Stepwise mutation of a nanobody against an archaeal thiamine-binding protein domain-containing protein

The target is a thiamine-binding protein domain-containing protein from Archaea: MIVAEFSVIPMGAGTSAGRYIRAVHEMLRNSGIRFVPGAMSTTIEAESIEQVCMIVERANKILTDMEVQRVITTVTIDYRLDKVISIDTKLKALEGGA

The starting nanobody, numbered sequentially rather than by an antibody scheme, is: QVQLVESGGGMVQPGGSLRLSCAASGFLVDFFHMSWVRRAPGKGPEWVSVISLGAGYTSYADSVEGRFTISRDNAKNTLYLQMNSLKPEDTALYYCARLSLSLPGGGVAYWGQGTQVTVSS

Modelled complex:
Amino acid sequence: MIVAEFSVIPMGAGTSAGRYIRAVHEMLRNSGIRFVPGAMSTTIEAESIEQVCMIVERANKILTDMEVQRVITTVTIDYRLDKVISIDTKLKALEGGA
Amino acid sequence: QVQLVESGGGMVQPGGSLRLSCAASGFLVDFFHMSWVRRAPGKGPEWVSVISLGAGYTSYADSVEGRFTISRDNAKNTLYLQMNSLKPEDTALYYCARLSLSLPGGGVAYWGQGTQVTVSS
Repeated sequence: MIVAEFSVIPMGAGTSAGRYIRAVHEMLRNSGIRFVPGAMSTTIEAESIEQVCMIVERANKILTDMEVQRVITTVTIDYRLDKVISIDTKLKALEGGA
Repeated sequence: QVQLVESGGGMVQPGGSLRLSCAASGFLVDFFHMSWVRRAPGKGPEWVSVISLGAGYTSYADSVEGRFTISRDNAKNTLYLQMNSLKPEDTALYYCARLSLSLPGGGVAYWGQGTQVTVSS
């Protein structure tokens, strides 16, 4: 299992970016992918880097289908073979426990 | 909740064709590797075909290659198996499966209930 976080920032949306992010979250709710929305990014559990890229591309397509002309996208992937990780294990590590 | 519902099976003569459908709910089919698996009477499960997530690498068992075609329709969230030139040895219960790379042995995470295909005179 891979843990990744990504953000999509719709350029030119002004103060109404919330409806775009809600559309991406609705897709994730229907996707079968576990995710946690955050203040600046969305964290996902995925089975492969390819699945992460599919999710990110779909998020961008949602925004462009909603007429956004430019999107800034970031992706950070924790690709780890030596330990089983999840969103829960990463949150516990932040609290100083390992 | 994840649900896979197969349909389109039936009785057909040798040389005939059928198209199986698998309606999926609770997930988006293009985000996962999907497969058709069959179980003939008195035999264990046999892999038939796989379609990868996304735009799709497809692969087939030797016994069906050239006769069967796996596809999906992302708008309908549905997986298909087109079966042409059917033979009596294709008689089986056909299952739609969602695969997980995290599971050993080419791992099936979810199965449907299956649809029966019977090829006989």

All structures here are model-generated, and the effects on binding are predicted from them rather than measured.

Step 1 mutates D to E at position 30 and F to S at position 32, in the binder's CDR1. D30 forms a salt bridge with target R58, and F32 rests on target G32 and I33. According to the prediction, the pair makes the binder far worse at holding the target. No reliable pose emerges. Since glutamate keeps the charge, the lost ring is a plausible but unproven cause.

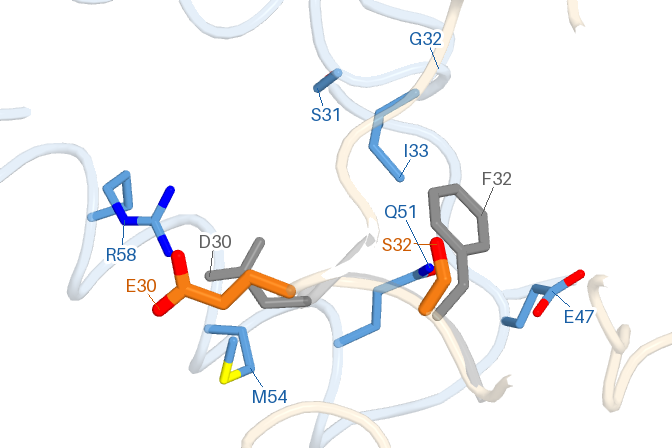
D30E and F32S on the earlier pose near target G32, I33 and R58, with old side chains gray, new ones orange and target residues blue. The close-ups each come from a single predicted structure, whose polar contacts are dashed; the text counts only contacts that most of the models share.

Step 2 changes F to H at position 31, F to V at 32 and L to I at 101. F31 nestles among target M27, S31, M54, I55 and R58, F32 covers target G32 and I33, and L101 in CDR3 grazes target E47. Predicted engagement of the target wanes sharply. The variant cannot be placed with confidence, perhaps because both CDR1 mutations reduce nonpolar surface.

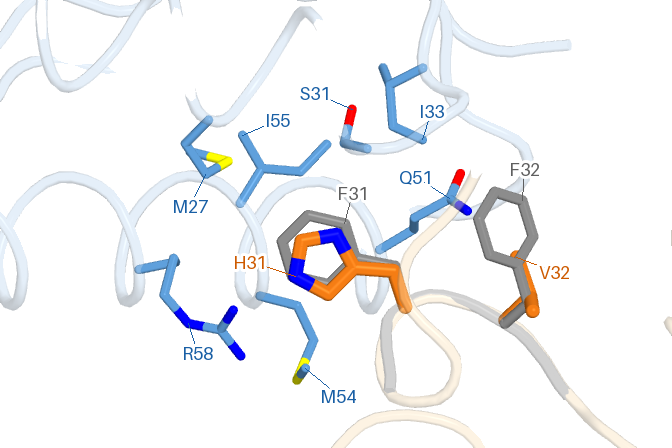
F31H and F32V on the earlier pose, near target I33, M54 and I55.

Step 3 changes F to T at position 27, F to E at 31 and L to N at 53. F27 skims target residues 30 to 32, F31 lies against the target's helices, and L53 in CDR2 meets target E50 and Q51. The variant is predicted to bind far less tightly than the current lead. Its pose is uncertain. Polar replacements probably suit this partly hydrophobic surface poorly, particularly where a charge would be buried.

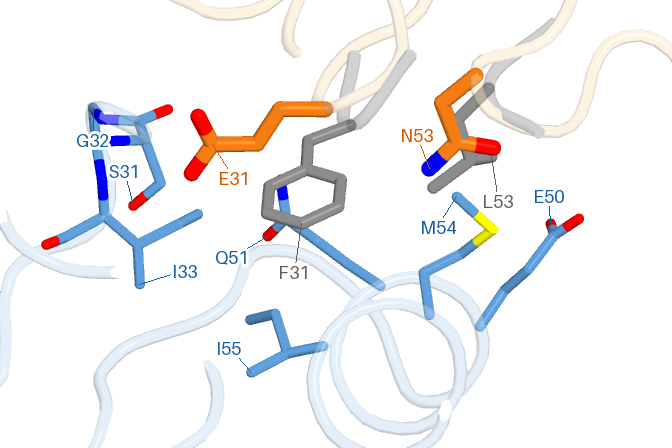
F31E and L53N on the earlier pose, near target E50, Q51 and M54.

Step 4 concerns F to M at position 27, F to L at 32 and S to N at 100. F27 and F32 border target G32, while S100 hydrogen bonds to target E47. The combination greatly hurts predicted binding. No dependable pose is found, which suggests that shape matters even when polarity is roughly conserved.

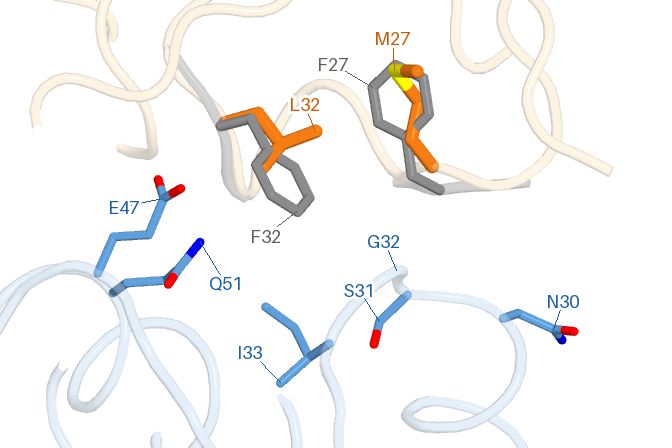
F32L and F27M on the earlier pose, near target N30, G32 and I33.

Step 5 changes F to W at position 32 and S to L at 102. F32 sits on target G32 and I33, and S102 only brushes target M1 and E47. According to the prediction, these mutations make the binder better at holding the target, and the variant becomes the current lead. W32 keeps the old contacts, reaches target E47 and hydrogen bonds to the target S31 backbone. L102 settles against target M1 and E47, and the binder's L101 backbone gains a hydrogen bond to that glutamate. Either larger side chain may help by filling unused space.

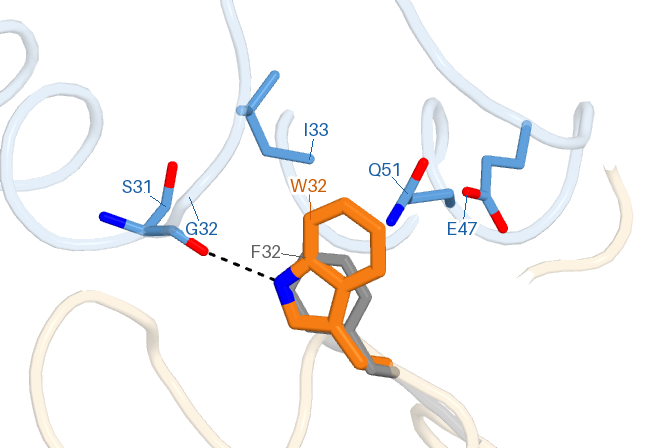
F32W beside target S31, G32, I33 and E47.

Step 6 changes L to D at position 53, L to F at 99 and L to P at 102. L53 contacts target E50 and Q51, L99 grazes target E47, and L102 lies on target M1 and E47. Modelled engagement falls steeply. No credible pose remains. Aspartate could repel target E50, and proline could distort CDR3, but the effects cannot be separated.

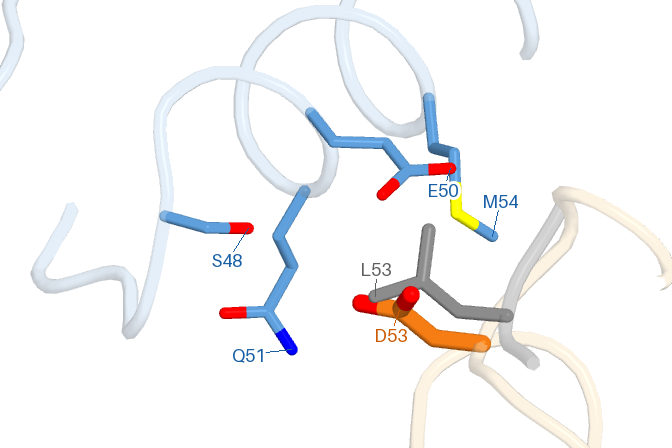
L53D near target E50, Q51 and M54.

Step 7 mutates L to R at position 101, whose backbone hydrogen bonds to target E47. The predicted complex is less tight than that of the current lead. R101 keeps the bond and leans on target E47, while binder L102 loses its contact there. Arginine may displace its neighbour without gaining a salt bridge in return.

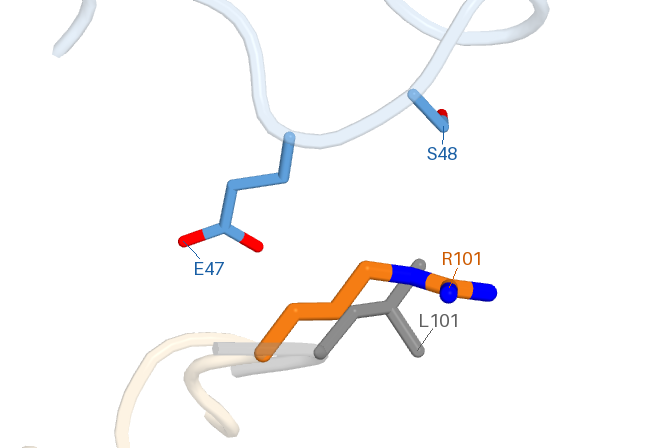
L101R beside target E47 and S48.

Step 8 turns to Y to T at position 57, a CDR2 site with no persistent target contact. It helps predicted binding and is carried forward. T57 makes no lasting contact either, but binder L53 now reaches target M54. The benefit is presumably indirect, with the smaller residue letting the loop settle.

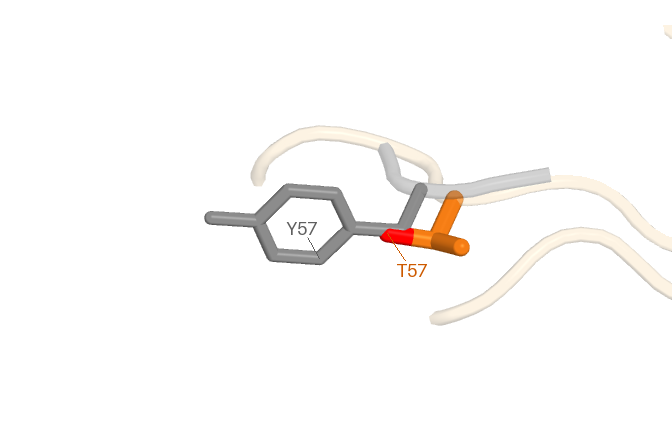
Y57T, with no target residue near enough to be drawn.

Step 9 mutates F to H at position 31 alone, replacing the ring that contacts target M27, S31, M54, I55 and R58. The prediction is that the binder becomes far worse at holding the target. No trustworthy pose results. Histidine is aromatic but smaller and more polar, so this site appears to need a hydrophobic ring.

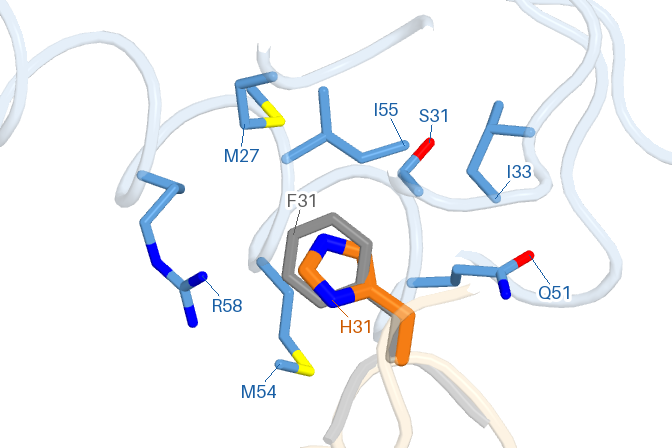
F31H on the earlier pose, among target M27, M54, I55 and R58.

Step 10 changes L to N at position 28 and W to Y at 32. Both old residues hydrogen bond to the target S31 backbone, and W32 also covers target G32, I33 and E47. Computed engagement wanes greatly. N28 preserves the leucine's contacts, whereas Y32 has only a hydrogen bond to the target G32 backbone, and binder L101 loses its bond to target E47. Lost packing at position 32 seems the likelier cause.

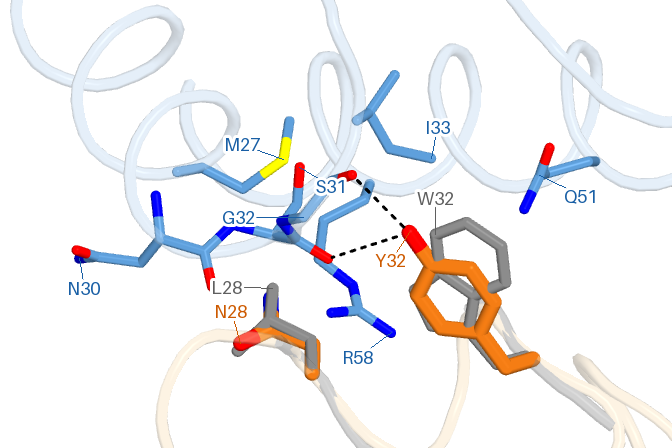
W32Y and L28N near target S31, G32 and I33, with the old binder laid onto the new pose.

Step 11 changes L to F at position 28, H to A at 33 and L to R at 101. L28 contacts target S31, H33 has no stable partner, and the L101 backbone bonds to target E47. The variant is predicted to bind more tightly than the current lead and replaces it. F28 spreads over target M27, N30 and S31, and R101 reaches target S48. Binder F31 trades target M27 for I33, while W32 now rests on target S31 but loses its hydrogen bond and its contact with target E47. Since R101 alone is unfavourable in step 7, the broader F28 contact is a plausible explanation, although A33 may contribute.

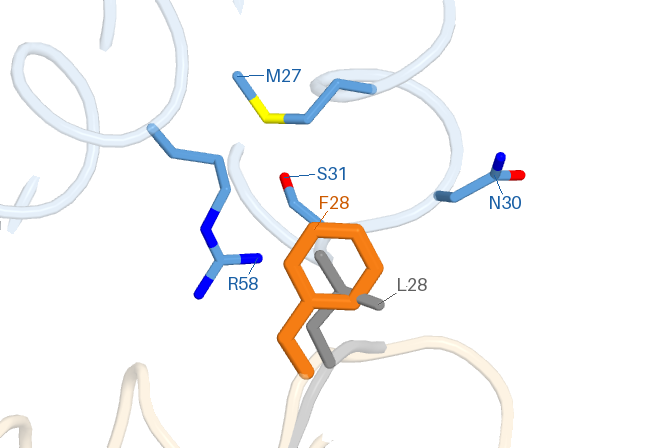
L28F beside target M27, N30 and S31.

Step 12 takes up F to I at position 31 and L to F at 53. F31 sits among target S31, I33, M54, I55 and R58, and L53 spans target E50, Q51 and M54. The pair severely hurts predicted binding. I31 no longer reaches target R58, F53 retains only target E50, and CDR1 rearranges its backbone hydrogen bonds. Hydrophobicity without a matching shape seems insufficient.

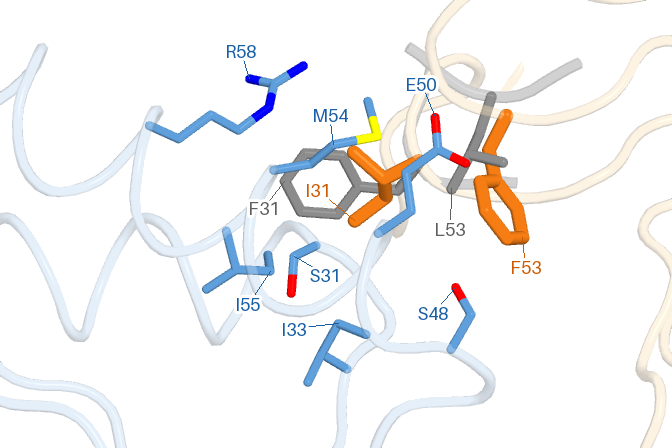
F31I and L53F near target I33, E50, M54 and R58.

Step 13 mutates W to P at position 32, removing the ring over target S31, G32 and I33. According to the prediction, the binder holds the target far less well. P32 makes no sustained contact, and binder F28 loses its backbone bond to target S31. Proline probably disturbs the loop as well as removing surface.

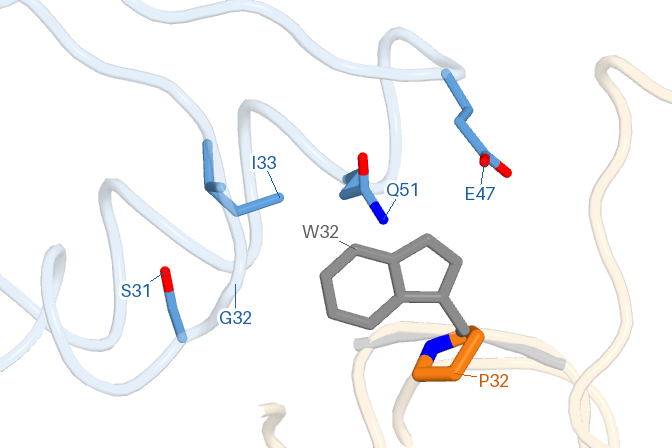
W32P near target S31, G32 and I33.

Step 14 restores three starting residues: W to F at position 32, R to L at 101 and L to S at 102. W32 covers target residues 31 to 33, R101 meets target E47 and S48, and L102 contacts target M1 and E47. Predicted engagement wanes. F32 misses target S31, L101 touches target E47 without the backbone bond, and S102 hardly reaches the target. Several small losses probably add up.

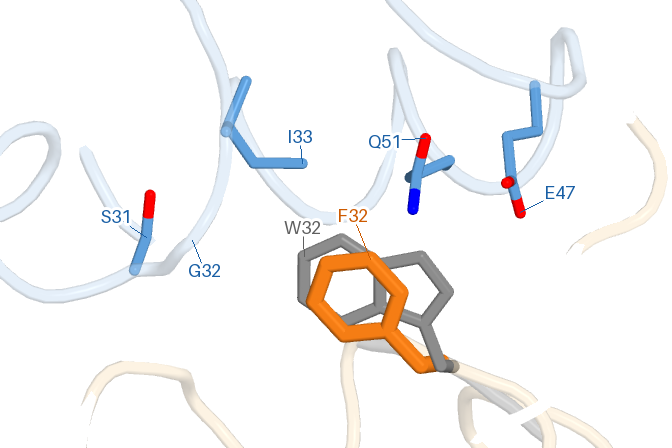
W32F near target S31, G32, I33 and E47.

Step 15 changes only W to F at position 32 and R to L at 101, which contact target residues 31 to 33 and 47 to 48, respectively. The modelled complex is less tight than that of the current lead. F32 retains only target I33, while L101 keeps the bond to target E47. The smaller ring is the likelier cause, though it is not isolated.

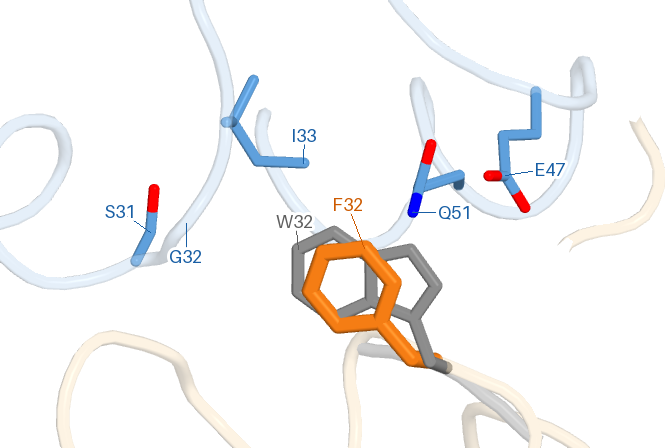
W32F alongside target G32, I33 and Q51.

Step 16 considers R to E at position 101, where arginine rests on target S48 and bonds through its backbone to target E47. Predicted binding is essentially unchanged, and the current lead stays. E101 keeps only the backbone bond, and binder W32 gains a hydrogen bond to target E47. The tolerated reversal suggests that charge matters little here.

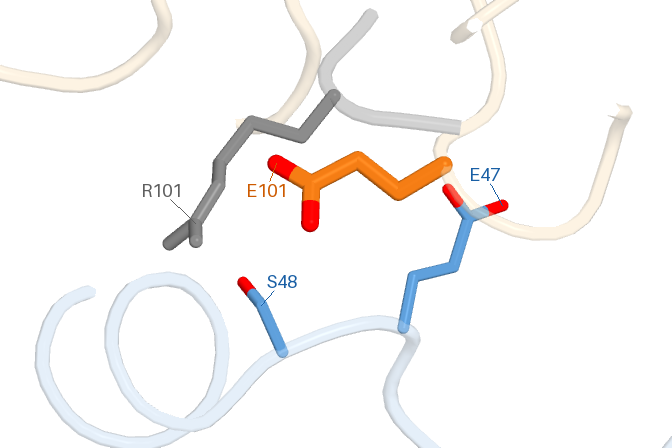
R101E beside target E47 and S48.

The best design carries F28, W32, A33, T57, R101 and L102, has a confidently modelled interface and is predicted to bind far better than the start: QVQLVESGGGMVQPGGSLRLSCAASGFFVDFWAMSWVRRAPGKGPEWVSVISLGAGTTSYADSVEGRFTISRDNAKNTLYLQMNSLKPEDTALYYCARLSRLLPGGGVAYWGQGTQVTVSS

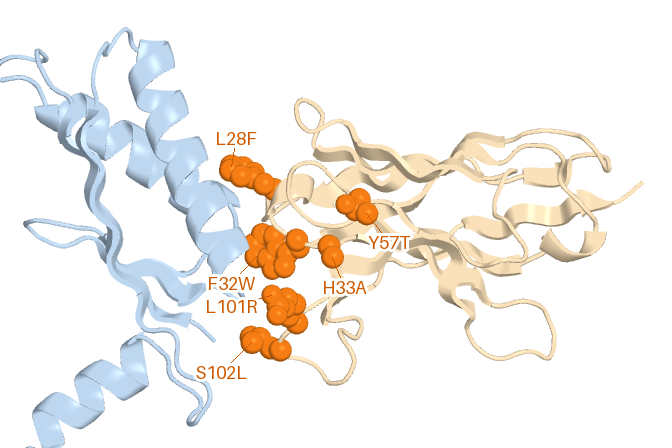
The whole final complex, with the target pale blue, the binder pale orange and side chains that differ from the start as orange spheres.

The predictions favor a binder with an aromatic CDR1: phenylalanine at position 31 against target I33, M54 and I55, tryptophan at 32 over target residues 31 to 33, and probably phenylalanine at 28 beside target M27. Leucines at binder positions 53 and 102 extend the packing to target M54 and M1, and threonine is preferred to tyrosine at 57. The favored polar contacts join binder D30 to target R58, and binder S100 and the position 101 backbone to target E47. The predictions disfavor histidine at 31 and proline at 32. On the weaker evidence of combined mutations, they also argue against other replacements of F31 or L53 and against smaller side chains at 32.